# Reading a Strand-and-Helix Minibinder Against a Beta-Propeller Protein

The target is a KIB1-4 beta-propeller domain-containing protein from Brassicaceae. The binder is a 69-residue minibinder. Structures and outcomes alike are computed here; nothing has been measured.

Target sequence: MFYLLTTGCAYIAALDLKNNKDPIFLQIQFQNFPLIPQHEWEILASCSRSDYIAESSSGERFIVQWYLTYVVEPWGNGNITKVFRETKRFMVFKEEEEHKFQRRKMIANYTENIGDLCIFIGRNETFCLEASKYPGLRRNSIYYTGHGFGVYDIRKKSFREYDSSDFPMFNELLFLSPPLY

Starting design: MRLLSKRPFISPKGKKYLFLTFEYKDDDGNRRTGRALYDYDKKKIKYYQGIDPKNKKYAKALVKVLVNE

Predicted complex (target, then binder):
């Protein structure tokens, strides 16, 4: 299945090529959104949003919404104005098959618990690992680079970011998936 | 300076605008809320509210990025 990463608020488009004659276009709806105050939703609606897809080794599929707000700062000796995006929030959805009226439908259910998994999001590849298999990885977390470099705790909705002053080429950092064994 | 909200709208005369709300620190380090109204026809900010003159350059830089998305 190919995912067409759209910026729709309530859905993501997908292309199903299982039929070798005609492709089937479908919408995967985001469901069971968290209860958030209306003013906070208005802030999120003003963010830029990027969607990412990660698959676990067991075939579980997750859609991650990365919300970024715009920040403007002086840079250098104040002669340069820098505009960049800063992480505001992640929302994680688990792709599930829903059966209603004898019809199969793909949905994306909001979740704050992906168990032993952690998701990696960067410039190049998005992937998912079992955190228990790698010493030092935090379960139920998102590791991210490109707009800051840090780790997001999905349950606590908390961030830890690393300081860009300690990393040359900070915005060029990439995650590489470990070899399969 | 951090963007808090952006709201496009069309006036009764059919003119298109972008209303921005943002957070900044004033000269004393206090957090303040500022507002700007961008005019798409004139391609400039028509109106500022609650922003010090020296901070207007940051609002202009932010608008430039937002309208070119």
């Amino acid at each position: 299945m190919f995912y067409l990463l759209t910026t729709g608020c309530a859905y993501i488009a997908a292309l199903d090529l299982k039929n070798n004659k005609d492709p089937i276009f479908l919408q995967i709806q985001f469901q069971n959104f968290p209860l958030i105050p209306q003013h906070e939703w208005e802030i999120l609606a003003s963010c830029s949003r990027s969607d990412y897809i990660a698959e676990s080794s067991s075939g579980e599929r997750f859609i991650v919404q990365w919300y970024l707000t715009y920040v403007v700062e002086p840079w250098g000796n104040g002669n340069i104005t820098k505009v960049f995006r800063e992480t505001k929030r992640f929302m994680v959805f688990k792709e599930e098959e829903e059966h209603k009226f004898q019809r199969r439908k793909m949905i994306a259910n909001y979740t704050e618990n992906i168990g032993d998994l952690c998701i990696f999001i960067g410039r190049n590849e998005t992937f998912c690992l079992e955190a228990s298999k790698y010493p030092g990885l935090r379960r139920n977390s998102i590791y991210y680079t490109g707009h800051g470099f840090g780790v997001y705790d999905i349950r606590k909705k908390s961030f830890r970011e690393y300081d860009s002053s300690d990393f040359p080429m900070f915005n060029e950092l990439l995650f590489l998936s470990p070899p399969l064994y | 300076m951090r963007l808090l909200s952006k709201r496009p709208f069309i006036s009764p005369k059919g003119k298109k605008y972008l209303f921005l709300t943002f957070e900044y620190k004033d000269d004393d380090g206090n957090r303040r809320t500022g507002r700007a109204l961008y005019d798409y026809d004139k391609k400039k900010i028509k109106y500022y509210q609650g922003i010090d003159p020296k901070n207007k350059k940051y609002a202009k830089a932010l608008v430039k990025v937002l309208v070119n998305e």

How does the starting design sit? Two of its segments face the target. Its first strand lies along the target's Thr69–Val72 stretch, with backbone hydrogen bonds from binder Met1 to Val72 and from binder Leu3 to Thr69 and Tyr70. On the same strand, binder Arg2 forms a salt bridge with the target's Glu86, binder Arg7 forms one with Glu42, and binder Lys6 rests on Ser46. The binder's first helix adds Tyr58, Ala61, Leu62, Val65 and Leu66, which cover the target's Tyr70, Val72, Pro74, Thr81 and Val83. Binder Glu69, just past the helix, hydrogen-bonds to Tyr70.

Each design below is compared with the reference, meaning the best design so far. At first, that is the starting design.

## Lys6→Glu, Leu62→Tyr, Val65→Met

Problem: Binder Lys6 makes a backbone hydrogen bond to the target's Ser46 and lies against it. On the helix, Leu62 covers Tyr70 and Val72, while Val65 covers Tyr70 and Val83. What happens when all three substitutions arrive together?

Solution: Predicted binding is weaker, and the reference stays. The model finds no trustworthy placement, so new contacts cannot be read. One plausible reason is that larger side chains fit poorly where Leu62 and Val65 sat, but the charge reversal at position 6 could matter just as much.

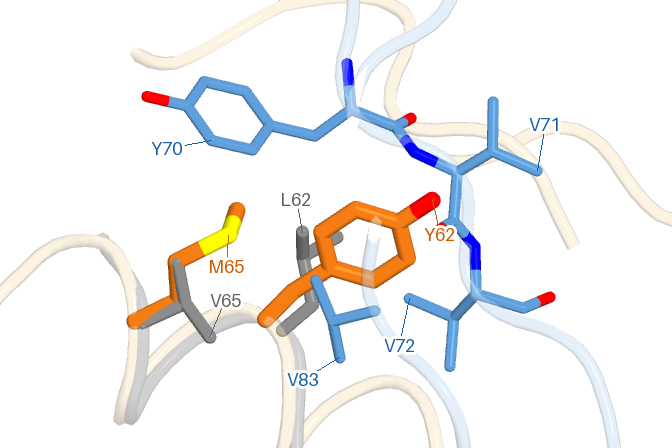
Leu62→Tyr and Val65→Met, with old side chains gray and new ones orange, laid onto the earlier design's pose beside the target's Tyr70, Val71, Val72 and Val83 in blue. These views use one predicted model apiece and draw its polar contacts as dashes; the text counts only contacts that most of the models share.

## Arg7→Lys, Pro12→Lys, Lys42→Glu

Problem: Binder Arg7, on the first strand, holds a salt bridge with the target's Glu42. Pro12 and Lys42 sit in loops without steady target contact. Does this trio help or hurt?

Solution: The set is predicted to be advantageous, and all three substitutions enter the reference. Lys7 keeps the salt bridge, as its positive charge allows, and the loop residues still touch nothing steadily. The contacts therefore do not explain the gain, and no single substitution can claim it.

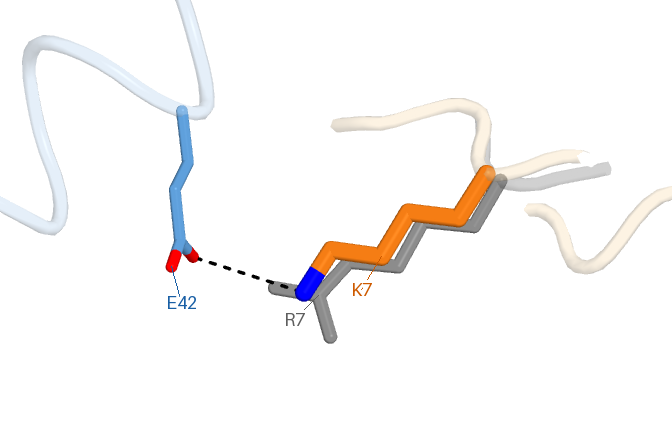
Arg7→Lys beside the target's Glu42.

## Ser5→Ile

Problem: Binder Ser5, on the first strand, only grazes the target's Ser46. What might a greasy side chain do here?

Solution: This design is more likely to bind, by the model, and Ile5 joins the reference. The new side chain rests against the target's Glu42 and Ile43, and binder Met1 now also covers Val72. The likely reason is that isoleucine offers a nonpolar surface to Ile43, which a small polar serine cannot.

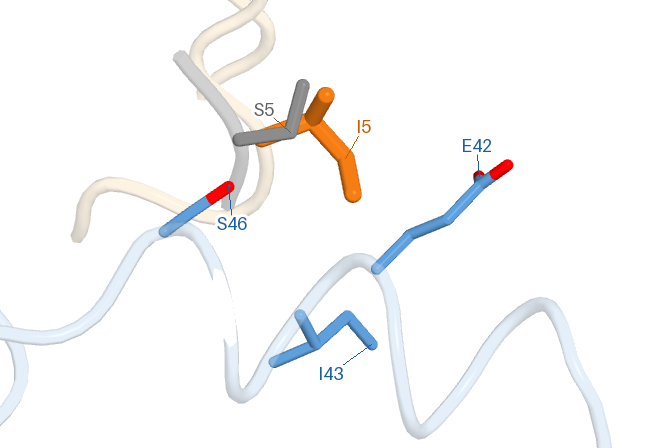
Ser5→Ile beside the target's Glu42, Ile43 and Ser46.

## Asp52→Met

Problem: Binder Asp52 sits in a loop with no steady target contact. Is such a position free to change?

Solution: By the model, no: the substitution is predicted to be severely damaging, and the reference keeps Asp52. The modelled complex loses its dependable arrangement. Since Asp52 touched nothing on the target, the contacts give no reason for the drop.

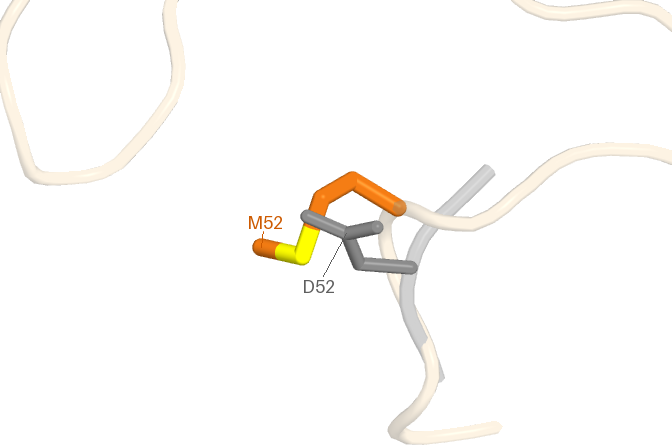
Asp52→Met laid onto the earlier design's pose, with no target residue close enough to be drawn.

## Ala61→Ser

Problem: Binder Ala61, on the helix, lightly brushes the target's Val72, Thr81 and Val83. Can a small polar group earn its place?

Solution: The substitution is predicted to be tolerated, with binding essentially unchanged, so the reference keeps Ala61. Ser61 does gain a hydrogen bond to the target's Thr81. Perhaps that gain is offset by the cost of placing a polar group near the two valines.

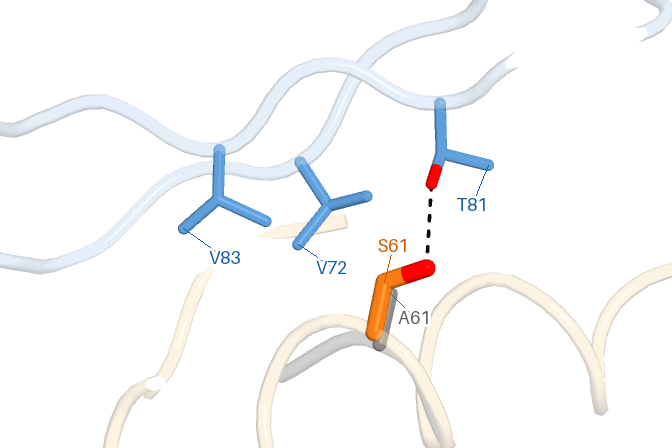
Ala61→Ser beside the target's Val72, Thr81 and Val83.

## Lys7→Met, Tyr58→Phe, Glu69→Leu

Problem: Binder Lys7 pairs with the target's Glu42, Tyr58 covers Val72, Pro74 and Thr81, and Glu69 lightly meets Tyr70. How does the interface fare with three less polar side chains?

Solution: Predicted binding is much weaker, and the reference is unchanged. No reliable pose emerges to show what the new residues do. Methionine carries no charge to pair with Glu42, which probably contributes, though the three effects cannot be separated.

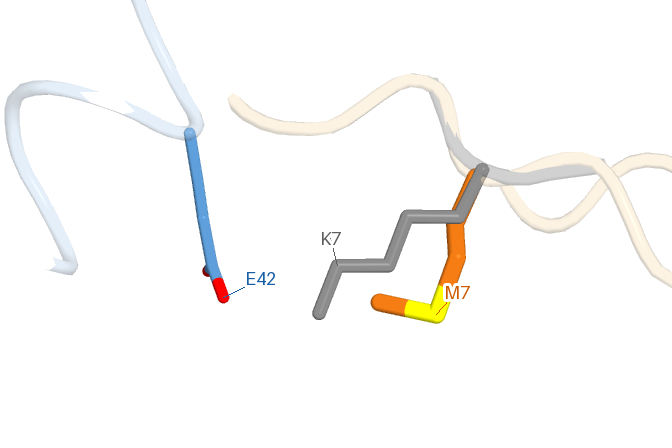
Lys7→Met laid onto the earlier design's pose beside the target's Glu42.

## Leu3→Val

Problem: Binder Leu3 hydrogen-bonds through its backbone to the target's Thr69 and Tyr70, and its side chain covers Tyr70. How much does trimming that side chain cost?

Solution: Very little: the change is predicted to be tolerated, and the reference keeps Leu3. Both backbone links survive, while the side-chain packing on Tyr70 disappears. Binder Leu62 picks up contact with the target's Val71, which may offset the loss.

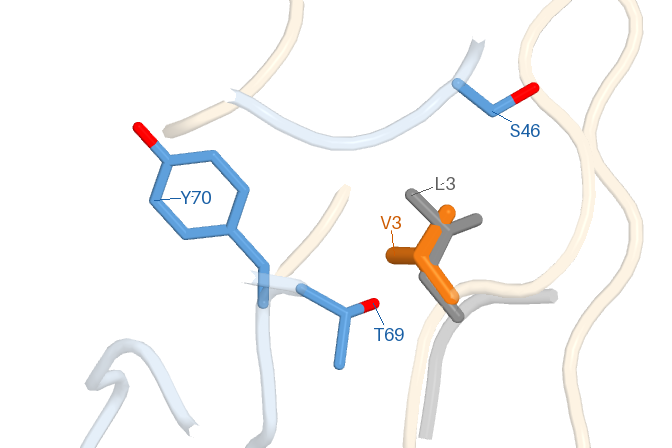
Leu3→Val beside the target's Ser46, Thr69 and Tyr70.

## Tyr47→Lys, Lys60→Arg, Ala61→Val

Problem: Binder Tyr47, on the fourth strand, and Lys60, on the helix, have no steady target contact. Ala61 lightly meets Val72, Thr81 and Val83. Does a bulkier, greasier residue 61 pay off in this company?

Solution: The design is far less likely to bind, by the model, so the reference stands. Its placement is too uncertain to reveal new contacts. Extra bulk at position 61 may crowd the interface, but the changes at 47 and 60 leave the cause open.

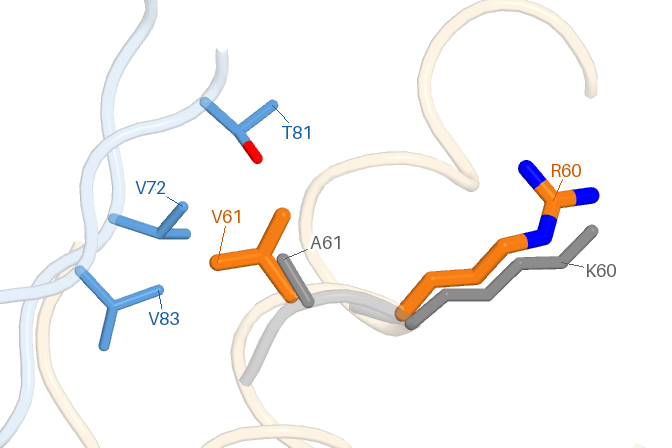
Ala61→Val and Lys60→Arg laid onto the earlier design's pose beside the target's Val72, Thr81 and Val83.

## Lys6→Glu, Lys57→Gln, Ala61→Asn

Problem: Binder Lys6 bonds through its backbone to Ser46 and rests on it. The Lys57 side chain hydrogen-bonds to the backbone of the target's Gly78, and Ala61 sits lightly by Val72, Thr81 and Val83. Can these positions change together?

Solution: The combination is predicted to be strongly damaging, and none of it is kept. The model offers no firm pose. Asparagine brings a larger polar group beside the target's valines, a possible cost, but two lysine charges also vanish and the blame cannot be divided.

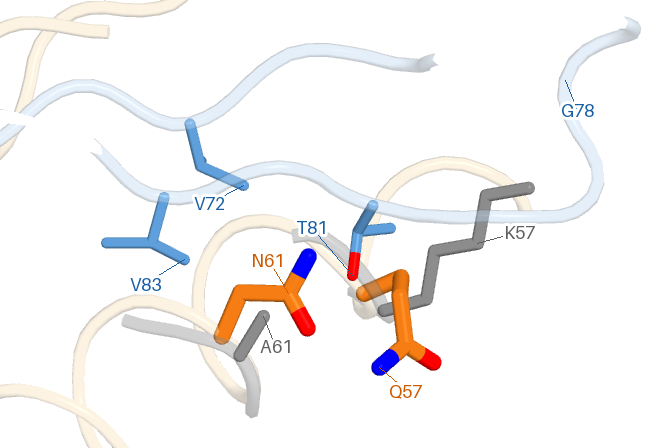
Ala61→Asn and Lys57→Gln laid onto the earlier design's pose beside the target's Val72, Gly78, Thr81 and Val83.

## Lys7→Glu, Tyr58→Phe, Glu69→Arg

Problem: Binder Lys7 forms its salt bridge with the target's Glu42, Tyr58 covers Val72, Pro74 and Thr81, and Glu69 grazes Tyr70. What if the charges at both 7 and 69 are reversed?

Solution: Predicted binding falls sharply, and the reference remains. Again, the complex has no well-defined arrangement. Glu7 would set a negative charge near the target's negative Glu42, so repulsion is a likely contributor, though not an isolated one.

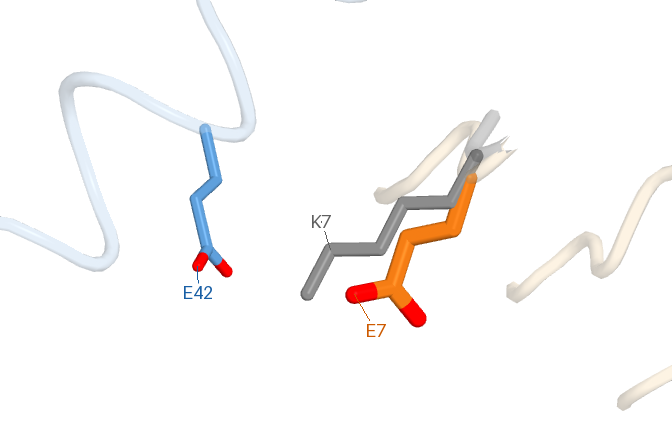
Lys7→Glu laid onto the earlier design's pose beside the target's Glu42.

## Arg2→Leu, Lys7→Arg

Problem: Binder Arg2 lies on the target's Thr69 and forms a salt bridge with Glu86. Lys7 does the same kind of pairing with Glu42. Which features outlast the exchange?

Solution: Predicted binding is weaker, and both original residues stay in the reference. Leu2 still covers Thr69 but cannot pair with Glu86, while Arg7 keeps its bridge to Glu42. Binder Met1 also loses its packing on Val72. The missing charge at position 2 is the likeliest reason.

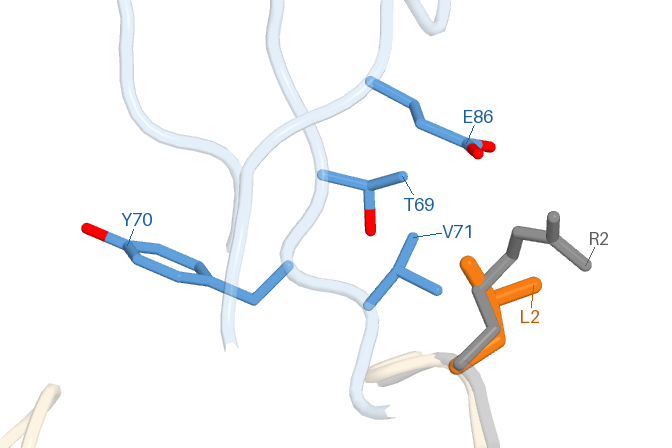
Arg2→Leu beside the target's Thr69, Tyr70, Val71 and Glu86.

## Ile5→Ser, Lys7→Arg, Arg35→Lys

Problem: Binder Ile5 covers the target's Glu42 and Ile43, Lys7 pairs with Glu42, and Arg35, on the third strand, has no steady contact. What follows when serine returns to position 5?

Solution: The design is less likely to bind, by the model, and the reference holds. Ser5 merely skims Ser46, Arg7 finds no steady partner, and Met1 slips off Val72. Losing the nonpolar surface at position 5 probably matters, but the lost salt bridge may too.

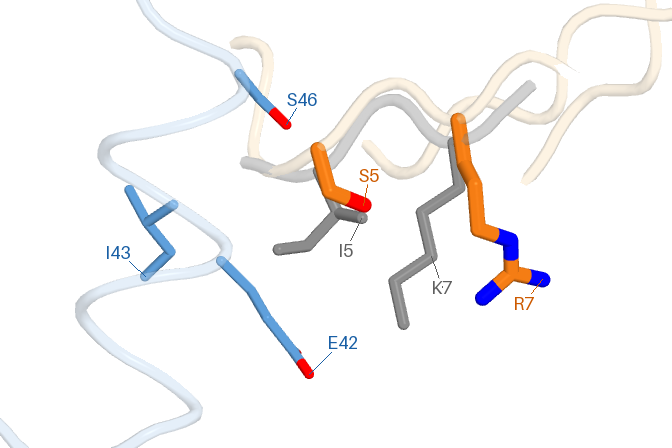
Ile5→Ser and Lys7→Arg beside the target's Glu42, Ile43 and Ser46.

## Asp28→Lys

Problem: Binder Asp28 is a loop residue with no steady target contact. Does reversing its charge register at all?

Solution: Hardly: the substitution is predicted to be tolerated, leaving binding about level, and the reference keeps Asp28. Lys28 makes no steady contact either, which fits the flat result.

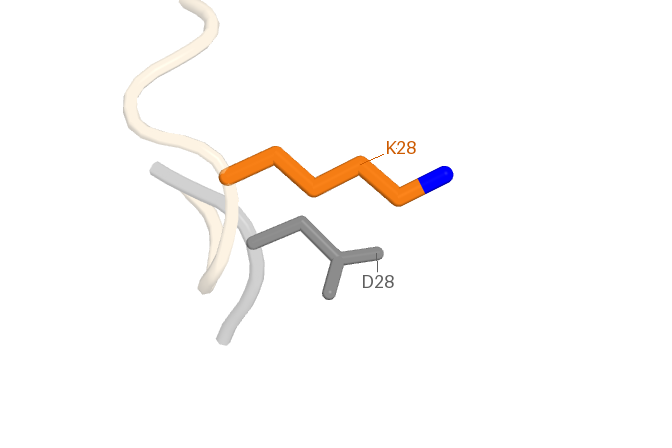
Asp28→Lys, with no target residue close enough to be drawn.

## Tyr58→Leu, Glu69→Gln

Problem: Binder Tyr58 covers the target's Val72, Pro74 and Thr81, and Glu69 touches Tyr70 only lightly. Can the helix spare its aromatic ring?

Solution: This pair is predicted to be advantageous, and both substitutions enter the reference. Leu58 covers Val72, Glu73 and Pro74, Gln69 hydrogen-bonds to Tyr70, and the Lys57 side chain reaches the backbone of the target's Asn79. Binder Leu62, however, lets go of Tyr70. The added hydrogen bonds may explain the gain, which the two substitutions share.

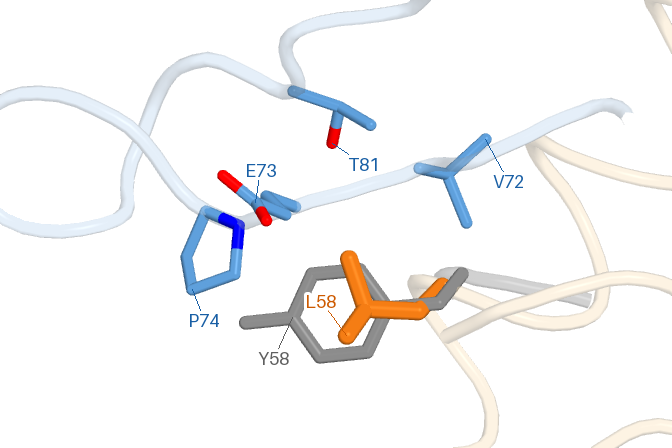
Tyr58→Leu beside the target's Val72, Glu73, Pro74 and Thr81.

## Arg2→Tyr, Lys6→Leu, Leu66→Lys

Problem: Binder Arg2 pairs with the target's Glu86, Lys6 bonds to and rests on Ser46, and Leu66 covers Tyr70. What happens when charge and grease trade places?

Solution: The trio is predicted to be highly damaging, and the reference is untouched. No dependable pose comes back. Tyrosine cannot supply arginine's positive charge to Glu86, and lysine puts a charge where leucine met an aromatic ring; either could contribute.

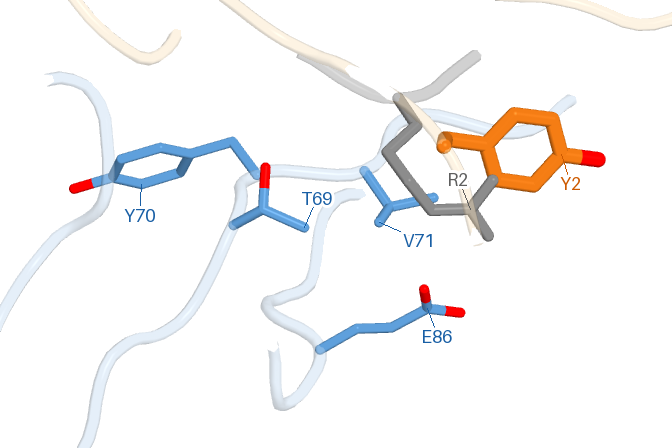
Arg2→Tyr laid onto the earlier design's pose beside the target's Thr69, Tyr70, Val71 and Glu86.

## Leu3→Met, Ala61→Asp, Gln69→Thr

Problem: Binder Leu3 holds Thr69 and Tyr70 through its backbone and covers Tyr70, Ala61 rests on Thr81, and Gln69 hydrogen-bonds to Tyr70. Can all three give way?

Solution: By the model, this design is far less likely to bind, and the reference carries on. Its pose is unresolved. Aspartate places a negative charge in a largely nonpolar patch, a plausible burden, but the design does not isolate it.

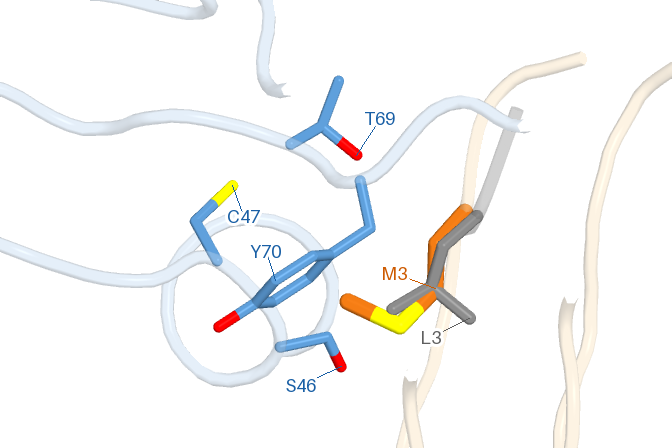
Leu3→Met laid onto the earlier design's pose beside the target's Ser46, Cys47, Thr69 and Tyr70.

## Phe19→Ser, Phe22→Val, Leu58→Tyr

Problem: Binder Phe19 and Phe22, on the second strand, have no steady target contact. Leu58 covers Val72, Glu73 and Pro74. Does tyrosine's return to position 58 work alongside two smaller strand residues?

Solution: Predicted binding is stronger, and all three substitutions are adopted. Tyr58 again covers Val72, Pro74 and Thr81, and binder Leu62 regains Tyr70. In exchange, contacts from Met1 to Val72, Lys57 to Asn79 and Ala61 to Thr81 are lost. The recovered helix packing may help, but the part played by positions 19 and 22 is unclear.

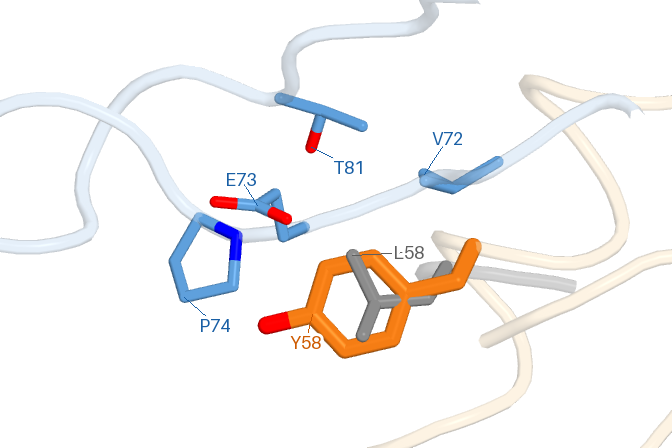
Leu58→Tyr beside the target's Val72, Glu73, Pro74 and Thr81.

## The design that stands at the end

This last design is the overall best, and its predicted binding is far stronger than that of the starting design. It carries Ile5, Lys7, Lys12, Ser19, Val22, Glu42 and Gln69, with Tyr58 as at the start.

Final design: MRLLIKKPFISKKGKKYLSLTVEYKDDDGNRRTGRALYDYDEKKIKYYQGIDPKNKKYAKALVKVLVNQ

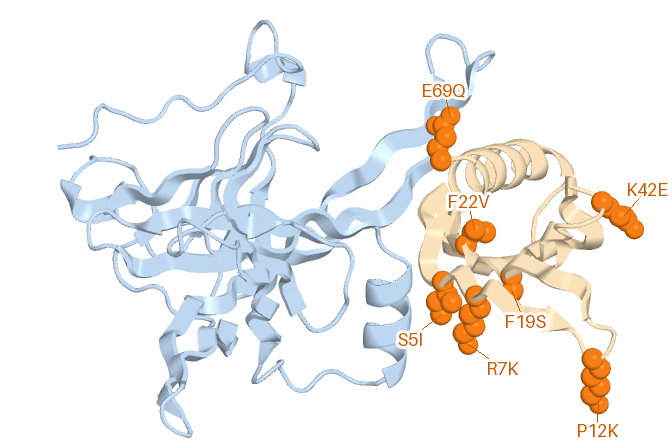
The whole final complex, with the target pale blue, the binder pale orange, and the side chains that differ from the start shown as orange spheres.

## What this target wants from a binder

The predictions favor a first strand that pairs with the target's Thr69–Val72 backbone and carries positive charge at both ends. Arg2 suits Glu86, and both designs that replace it do worse, though in company. At position 7, lysine or arginine can pair with Glu42, while the designs with methionine or glutamate there fall sharply. Isoleucine at position 5 has the clearest support, because it helps on its own, although its contacts are not among the steady ones in the final design. Lys6 is best kept, since every design that replaces it does worse, always alongside other changes.

On the helix, the predictions favor nonpolar side chains at 62, 65 and 66 against Tyr70, Val72 and Val83. Position 58 accepts tyrosine or leucine; phenylalanine appears only in failing combinations, so its own effect is unknown. Position 61 is best kept small: serine is tolerated alone, whereas valine, asparagine and aspartate appear only in much weaker designs. Position 3 tolerates valine, since its backbone does much of the work. Gln69 belongs to a favorable pair, but its separate value is untested.

What should be avoided? Chiefly, negative charge facing Glu42, and charged or bulky replacements in the helix's nonpolar face. Distance from the target is no guarantee of freedom either: Asp28 can change with little effect, yet replacing Asp52 alone is predicted to be severely damaging, for reasons the contacts do not show.